Designing a minibinder against an HTH tetR-type domain-containing protein from Alphaproteobacteria

Target sequence: MQALEEAAPADSPRERILSAARKIFLDGPPEQATMDAVAHQAGMSKKTIYREFKSQVELLGALLFENVADMGAFPPPKQGDDIELELFGVLARMVTHFTSPRSMALARLIISEVRRYPELMNASKPRGFPREMLANWLSSPVVRAKYMIEDADDAAAMLFGMVMQDSGFKLIVVNNATMPQHQIEDRARRAVKIFLRGVQR

Starting binder: SDERFDRVAAAFLKYSAAWDKINAAYDRAEAEGGDFGDFSEEFSRLYADANRLKRELKAVFEKEFGPAITKTMFSMFFGD

A model of the two together, with the target as the first chain:
């Protein structure tokens, strides 16, 4: 029997702090992005905040991890699925999520803090988590049965590069810039056609 | 300062232009009926150039801004 997992209480101290931090650091004006503002928004003392997150850096790391998790899962394709259509969907959702204004605001904030707090890279590990999810998807039995993918990690890196191109750098320098949905879809469609043709059995 | 930004900007513009060439090759292939296989040698050369220019951009970026910022940006935007 698969029971529904109980959601963590929305008002737990940790969840209330994360909710407040999203509003203050990601959705609000940058000049108001302080731990004092987070405490005020959460209705908590700073002491309570620091009991849950030892530093602003740890809180930012938790926001980064949450942002990657919010993209959602990439369930492997099942027998009979249109693999070309499924891969298009995976790539488009991945790019849409990581080029969103919230993701870019978080990226700017992490980049601005990492020189002062180099441990942030260790705690948050914003390394190729989406790339790893794509590699696992490409390694699924249904995909491997139909396509000759010798190195799923290398294939994931290629696909990620084809859809992102130079856009991360372009978006990071322009506040509130977005990548148009039709551009995302065009890149994903082209990447799927080129990649799957190159690995056809 | 401004000189540091200028060197990074110059390396970025070369990398961006490599993608312009790749995207133009896509446009030509689609205009000819969408058969990307006929352009496989051209695409291989263009991707190799883009990868080389990305490595050069990373090297310039690291020299000017240090390893922490560089690792962060390239992890986020290229999965490095």
């Amino acid at each position: 029997m698969q029971a529904l997992e109980e959601a963590a209480p929305a008002d737990s101290p940790r969840e209330r702090i994360l909710s407040a931090a999203r509003k203050i650091f990601l959705d609000g004006p940058p000049e108001q992005a302080t731990m004092d503002a987070v405490a005020h928004q959460a209705g908590m003392s700073k002491k309570t905040i620091y009991r849950e997150f030892k530093s602003q850096v740890e809180l930012l790391g938790a926001l980064l991890f949450e942002n990657v998790a919010d993209m959602g899962a990439f369930p492997p394709p099942k027998q009979g699925d249109d693999i070309e259509l499924e891969l298009f969907g995976v790539l488009a959702r991945m790019v849409t999520h990581f080029t969103s204004p919230r993701s870019m605001a978080l990226a700017r904030l992490i980049i601005s803090e990492v020189r002062r707090y180099p441990e942030l890279m260790n705690a948050s590990k914003p390394r190729g988590f989406p790339r790893e999810m794509l590699a696992n998807w490409l390694s699924s039995p249904v995909v491997r049965a139909k396509y000759m993918i010798e190195d799923a990690d290398d294939a994931a890196a290629m696909l990620f590069g084809m859809v992102m191109q130079d856009s991360g750098f372009k978006l990071i320098v322009v506040n509130n810039a977005t990548m148009p949905q039709h551009q995302i879809e065009d890149r994903a469609r082209r990447a799927v056609k080129i990649f799957l043709r190159g690995v056809q059995r | 300062s401004d000189e540091r930004f200028d060197r990074v900007a110059a390396a970025f513009l070369k990398y961006s232009a490599a993608w312009d060439k790749i995207n133009a090759a896509y446009d030509r292939a689609e205009a000819e009926g969408g058969d990307f296989g006929d352009f496989s040698e051209e695409f291989s050369r263009l991707y190799a150039d883009a990868n080389r220019l990305k490595r050069e951009l990373k090297a310039v970026f690291e020299k000017e801004f240090g390893p922490a910022i560089t690792k962060t940006m390239f992890s986020m935007f290229f999965g490095d």

All structures and binding effects described here are predicted by computation, and none has been measured.

Step 1. Three binder substitutions enter together: Asn23 to Ser, Ile69 to Ser and Phe74 to Asn. Asn23 hydrogen-bonds to target Gln165, Ile69 rests on target Val114, and Phe74 has no regular partner. The result is a large predicted loss. Ser69 bonds to the backbone of target Ile111, but Ser23 and Asn74 make no lasting contact, and the binder shifts, losing the links from its Tyr15 and Ser16 to target Asp166. Small polar side chains probably cannot replace the lost bond and hydrophobic packing.

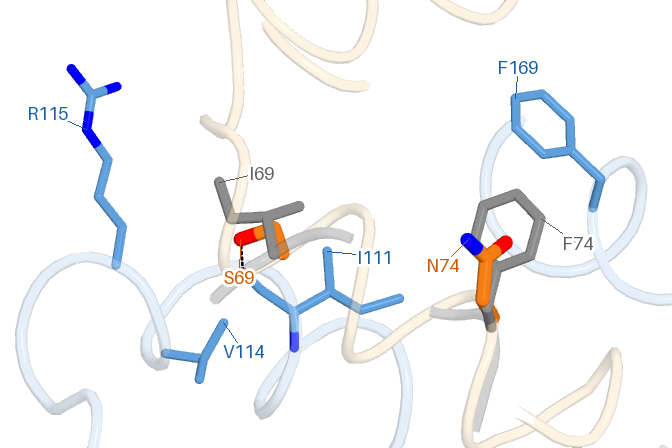
Ile69 to Ser and Phe74 to Asn near target Ile111, Val114, Arg115 and Phe169, with old side chains gray, new ones orange and target residues blue. Throughout, dashed lines are the polar contacts of just the one model drawn; only those that persist from model to model count as bonds in the text.

Step 2. Asn23 to Ile is combined with Glu30 to Pro and Phe77 to Gln. Asn23 bonds to target Gln165, Glu30 forms salt bridges with target Arg189 and Arg190, and Phe77 in helix 3 sits among target Met104, Ala107, Gly168 and Ile172. The calculation strongly disfavors this set. The binder moves, Ile23 merely leans on Gln165, and Pro30 and Gln77 find backbone-mediated hydrogen bonds. These likely fail to repay the lost salt bridges and ring burial, and proline may also strain helix 1.

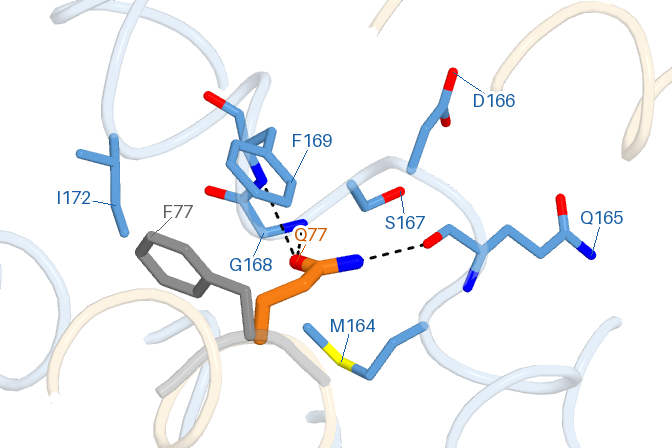
Phe77 to Gln, with target Gln165, Gly168, Phe169 and Ile172.

Step 3. The substitution is Phe36 to Tyr in binder helix 2, where the ring lies against target Lys193 and Ile194. This is predicted to strengthen binding, and it joins the working design. Tyr36 keeps those partners and reaches target Arg190, while binder Asp80 gains a salt bridge to target Arg131. A ring with a polar tip plausibly suits a hydrophobic spot bordered by charges.

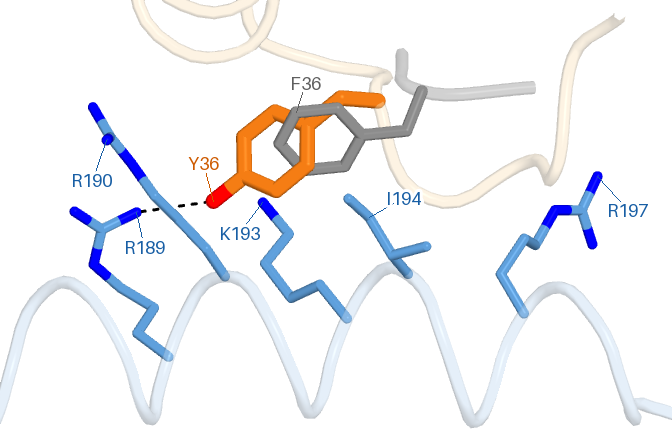
Phe36 to Tyr, with target Arg190, Lys193 and Ile194.

Step 4. Binder helix 3 receives Thr72 to Phe, Met73 to Ala and Ser75 to Ala. Thr72 touches target Val114, Met73 covers target Ile111 and Phe169, and Ser75 grazes target Gly128. The variant ranks worse than the working design. Phe72 spreads over target Ala107, Ile110, Ile111 and Met121, and Ala75 meets target Phe129, but Ala73 falls out of contact. Removing the methionine may cost more than the new ring supplies.

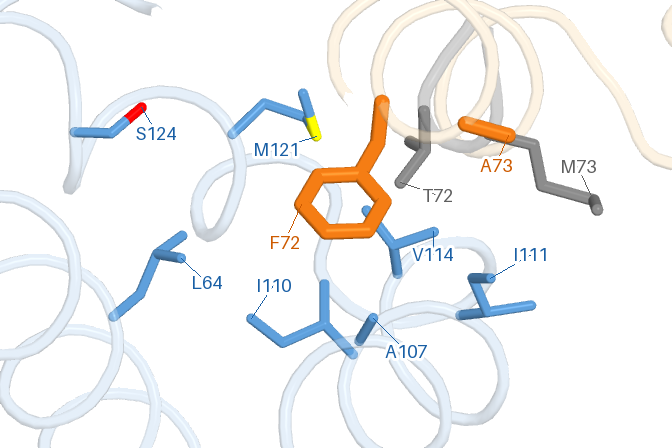
Thr72 to Phe and Met73 to Ala, with target Ala107, Ile110, Ile111 and Met121.

Step 5. Trp19 to Ile, Tyr26 to Leu and Met76 to Phe are tried together. On the target, Trp19 covers Gly161, Met162 and Gln165; Tyr26 lies on Arg190 and Ile194; and Met76 meets Ala107, Ile110, Ile111 and Arg127. The set is predicted to destabilize the complex severely. The binder is displaced, and none of the new side chains holds a contact. All are hydrophobic, which suggests that shape and reach matter as well as greasiness.

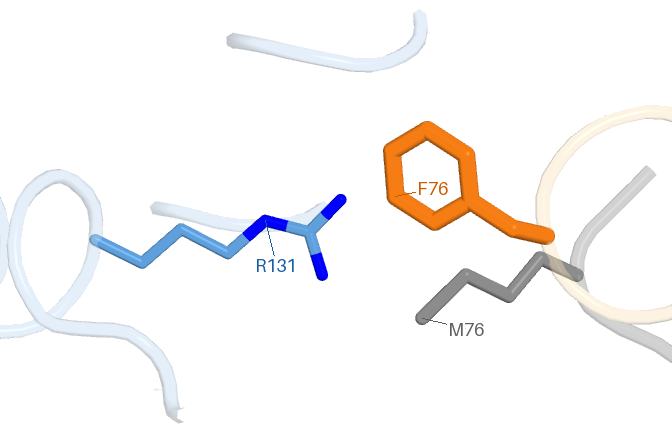
Met76 to Phe, with the old binder laid onto the new pose and target Arg131 shown.

Step 6. The substitutions are Phe12 to Ile, Phe39 to Val and Ile69 to Met. Phe12 lies across target Asp166, Phe169 and Lys170, Phe39 has no stable partner, and Ile69 touches target Val114 and Arg115. The calculation disfavors the combination. Met69 reaches target Ile110, Ile111, Val114 and Met121, and Val39 stays out of contact. Ile12 keeps Phe169 and adds target Val173 but gives up Asp166 and Lys170, while binder Trp19 loses packing. A looser helix 1 may outweigh the methionine's extra reach.

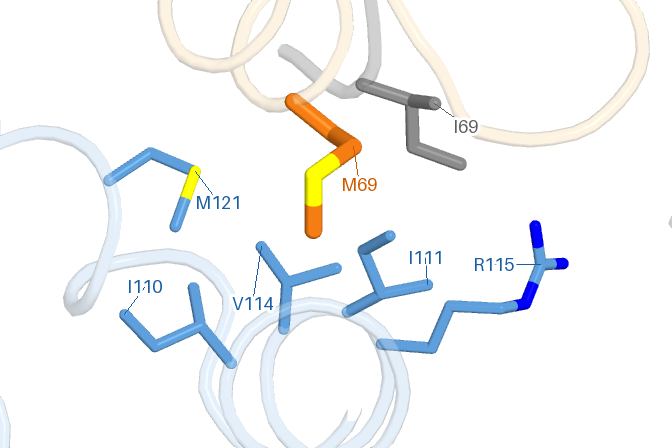
Ile69 to Met, with target Ile110, Ile111, Val114 and Met121.

Step 7. Binder Met76 to Gln alters the side chain lying on target Ala107, Ile110, Ile111 and Arg127. It gives a predicted loss. Gln76 only brushes target Phe98, Ser103 and Phe160. Glutamine is about as long as methionine, so the likely problem is an amide on a largely nonpolar surface. With step 5, this hints that the site prefers a side chain both flexible and hydrophobic.

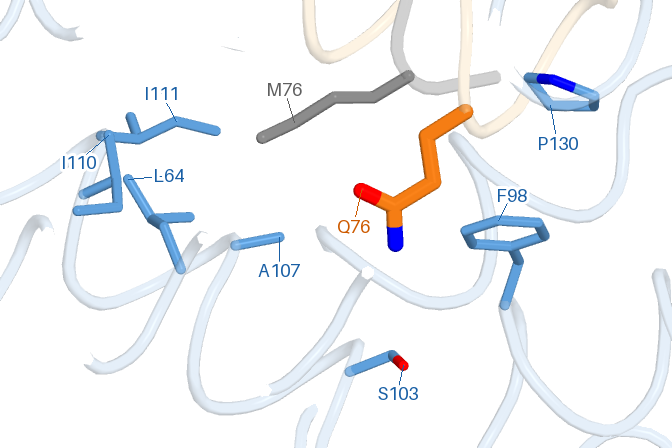
Met76 to Gln, with target Phe98, Ser103, Ala107, Ile110 and Ile111.

Step 8. Ser16 to Met accompanies Phe39 to Ala and Phe78 to Tyr. Ser16 hydrogen-bonds to target Asp166, Phe39 makes no consistent target contact, and Phe78 rests on target Phe169. Together they are predicted to weaken binding. Met16 lies against target Asp166 and Lys170 without the bond, Tyr78 trades its packing for a bond to the backbone of target Gln165, and Ala39 touches nothing steadily. Either exchange could be costly, as could shrinking residue 39 if it supports the binder's fold.

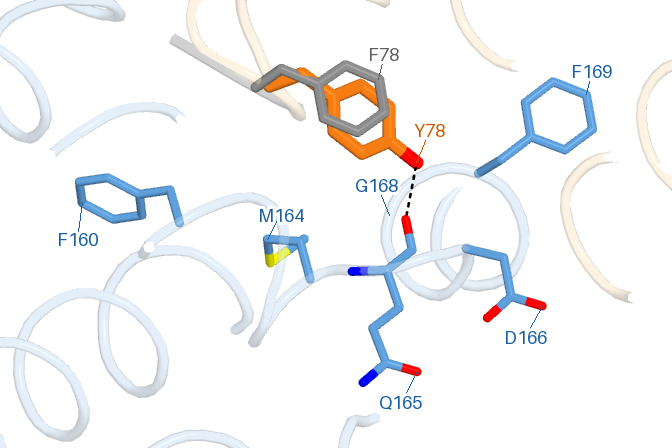
Phe78 to Tyr, with target Gln165, Asp166 and Phe169.

Step 9. Phe5 to Trp and Ala9 to Lys in binder helix 1 are joined by Thr72 to Phe. Phe5 and Ala9 have no lasting target partners, and Thr72 touches target Val114. This variant ranks better, and all three substitutions are carried forward. The binder resettles, with Trp5 on target Ile111 and Ile172, Lys9 on target Val173, and Phe72 on target Leu64 and Met121. Larger side chains probably cover hydrophobic surface that was underused, though no single one can take the credit. Unlike in step 4, Phe72 here has Met73 beside it.

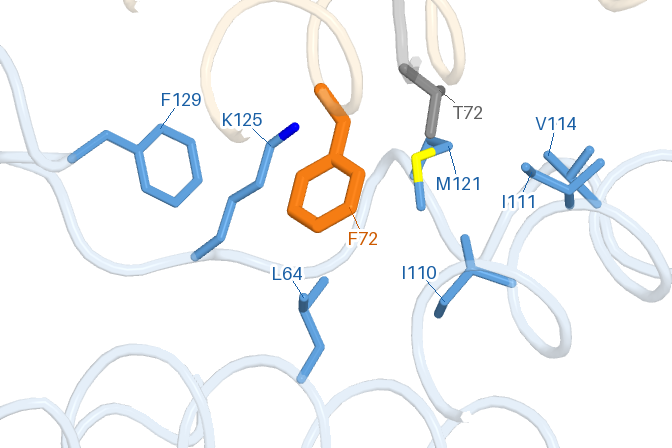
Thr72 to Phe, with target Leu64, Val114 and Met121.

Step 10. Binder Ser75 to Ala is now tested alone, at a position that skims target Phe129 and Pro130. The ranking is essentially unchanged, so the working design keeps serine. Ala75 settles against Phe129, but so small a contact at the edge of the interface probably adds little.

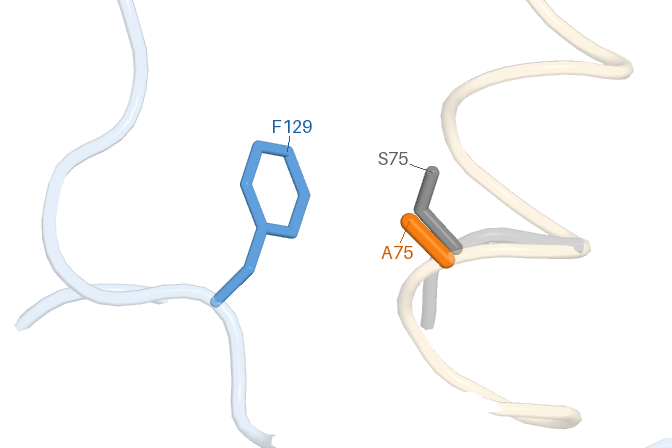
Ser75 to Ala, with target Phe129.

Step 11. Leu57 to Phe enlarges a binder helix 2 residue that touches target Phe169. The calculation shows no clear preference, and leucine stays. Phe57 meets the same partner, suggesting that either hydrophobic side chain is enough.

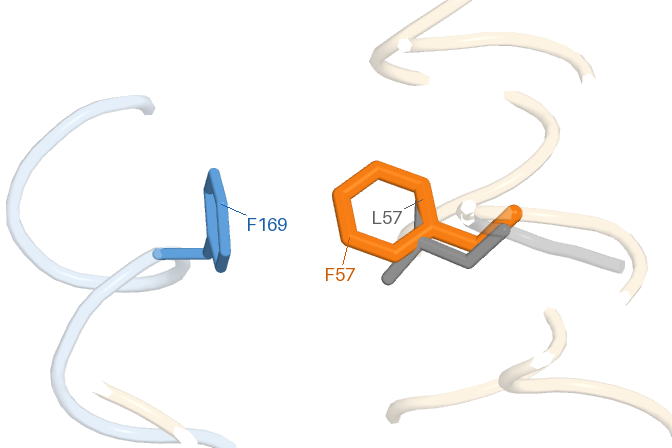
Leu57 to Phe, with target Phe169.

Step 12. Asp27 to Asn removes the charge from a binder residue that forms a salt bridge with target Arg190. Predicted binding holds about level, and aspartate is retained. Asn27 hydrogen-bonds to the same arginine, so a neutral polar partner appears adequate.

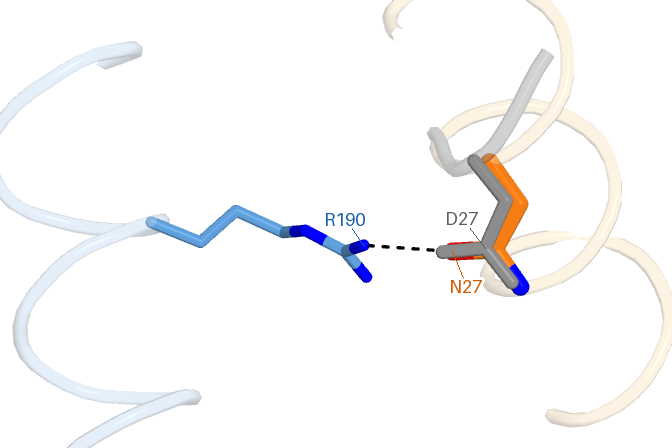
Asp27 to Asn, with target Arg190.

Step 13. Tyr26 to Gln, Tyr36 to Phe and Phe65 to Leu come as a set. Tyr26 rests on target Arg190 and Ile194, Tyr36 on target Lys193 and Ile194, and Phe65 on target Ile111. A predicted loss follows. Gln26 keeps only Arg190, Phe36 swaps Lys193 for Arg190, and Leu65 just grazes target Arg115. Undoing step 3 probably contributes, along with thinner cover over both isoleucines.

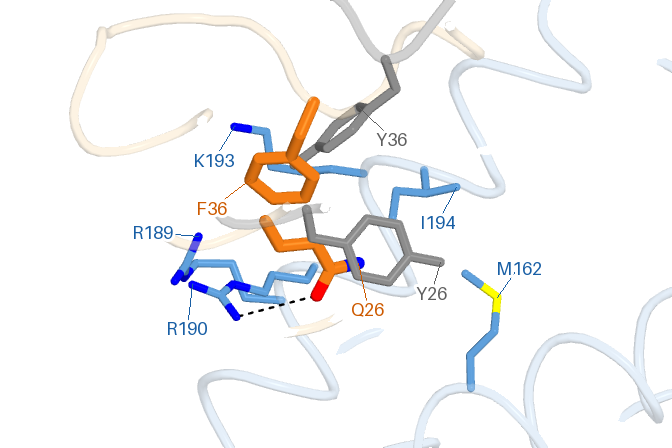
Tyr36 to Phe and Tyr26 to Gln, with target Arg190, Lys193 and Ile194.

Step 14. Glu56 to Ile and Glu62 to Arg are combined with Ser75 to Ala. Neither glutamate engages the target steadily, and Ser75 skims target Phe129 and Pro130. The variant ranks about even with the working design and is set aside. Ile56 and Arg62 remain out of contact, and Ala75 only brushes target Gly128 and Pro130. Lying off the interface likely lets positions 56 and 62 tolerate very different chemistry.

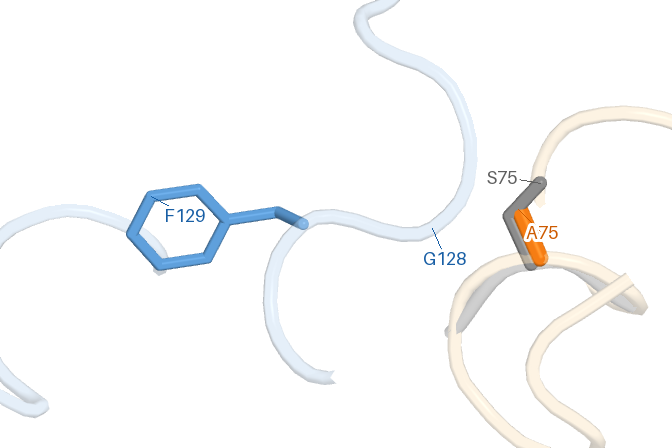
Ser75 to Ala, with target Gly128 and Phe129.

Step 15. The binder takes Ser44 to Ala, Ser75 to Ala and Phe78 to Leu. Ser44 has no regular partner, Ser75 lightly touches target Phe129 and Pro130, and Phe78 lies on target Phe169. There is no clear predicted gain or loss, and the working design stands. Ala44 stays clear of the target, Ala75 meets Phe129, and Leu78 keeps Phe169. Position 78 seems to need nonpolar packing, which the tyrosine of step 8 gave up, more than a ring.

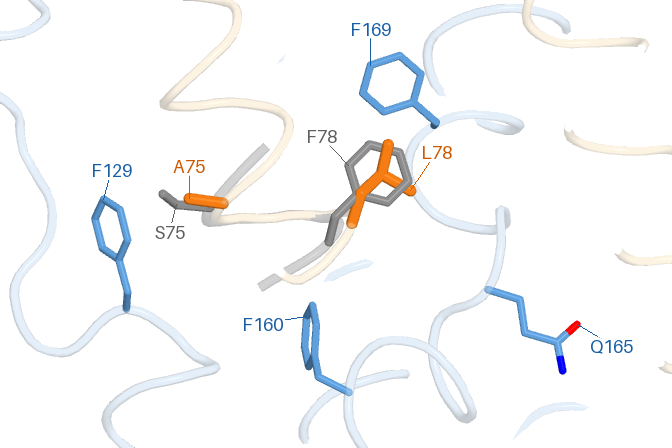
Phe78 to Leu and Ser75 to Ala, with target Phe129 and Phe169.

Step 16. Trp19 to Arg, Tyr26 to Glu and Tyr36 to Ala replace three binder rings. On the target, Trp19 covers Gly161 and Gln165, Tyr26 covers Arg190 and Ile194, and Tyr36 covers Lys193 and Ile194. The set is disfavored by the calculation. Arg19 keeps only Gln165, Ala36 keeps only Ile194, and Glu26 scarcely reaches Arg190 despite the opposite charge. Broad ring surfaces probably serve this region better than charged or small side chains.

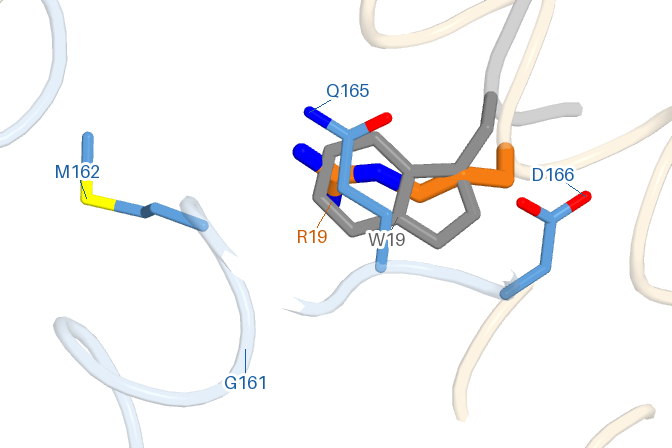
Trp19 to Arg, with target Gly161, Met162 and Gln165.

Step 17. Tyr36 to Leu is grouped with Glu64 to Asn and Gly79 to Asn. Tyr36 lies on target Lys193 and Ile194, while binder Glu64 and Gly79 make backbone-mediated hydrogen bonds with target Arg115 and Arg131, respectively. The variant ranks far worse. Leu36 loses Ile194, Asn64 loses contact, and Asn79 rests on Arg131 and target Phe160 without the bond. The damage may be cumulative, and glycine may permit a loop shape that asparagine supports less well.

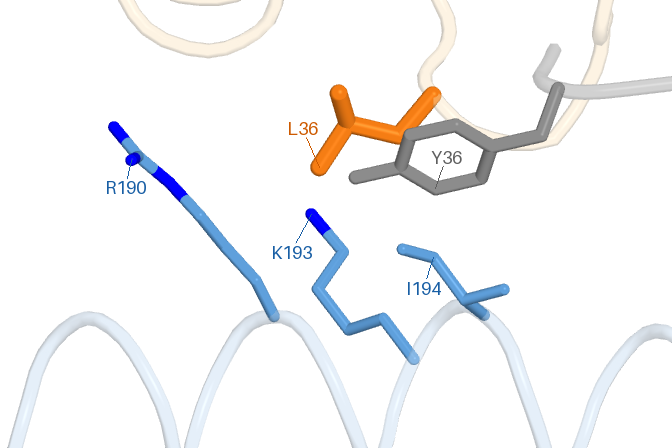
Tyr36 to Leu, with target Arg190, Lys193 and Ile194.

Step 18. Binder Asn23 to Ile is tried by itself, at the residue that hydrogen-bonds to target Gln165. It is predicted to weaken binding, so asparagine stays. Ile23 touches Gln165 but cannot bond to it. The lost bond is the likely cause, consistent with steps 1 and 2, where serine and isoleucine also fail to make it.

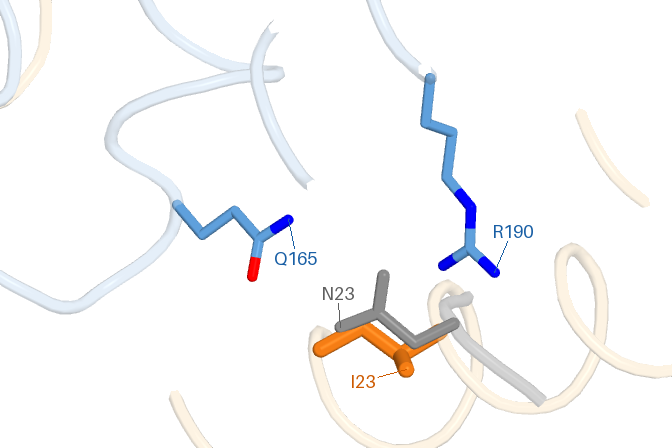
Asn23 to Ile, with target Gln165 and Arg190.

The best design overall comes from step 9 and carries Phe5 to Trp, Ala9 to Lys, Phe36 to Tyr and Thr72 to Phe. It ranks better than the starting binder, and its interface is predicted with confidence.

Final binder: SDERWDRVKAAFLKYSAAWDKINAAYDRAEAEGGDYGDFSEEFSRLYADANRLKRELKAVFEKEFGPAITKFMFSMFFGD

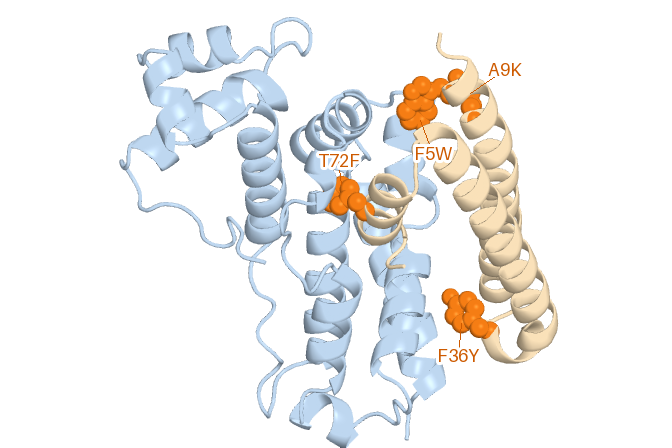
The whole final complex, with the target pale blue, the binder pale orange and the side chains that differ from the start as orange spheres.

For this target, the predictions favor broad hydrophobic coverage. Binder Trp5, Ile69, Phe72, Met73, Met76 and Phe77 cover a target surface that includes Leu64, Phe98, Ala107, Ile111, Met121 and Ile172, and the chain of binder Lys9 reaches target Val173. Target Phe169 is surrounded by nonpolar binder residues, including Phe12 and positions 57 and 78, where leucine and phenylalanine appear interchangeable. Rings are favored at binder Trp19, over target Gly161 and Gln165, and at binder Tyr26 and Tyr36, around target Arg190, Lys193 and Ile194.

The predictions also favor keeping polar partners: binder Asn23 for target Gln165, binder Ser16 for target Asp166, and an acid or amide at binder position 27 for target Arg190. They argue against putting polar groups into the hydrophobic face of helix 3, shrinking the contacting rings, or trading hydrogen bonds for simple packing. Binder positions 44, 56, 62 and 75 seem to tolerate the substitutions tried. The firmest evidence concerns Asn23, Tyr36 and Met76, where single substitutions move the ranking, while most other preferences are inferred from grouped changes.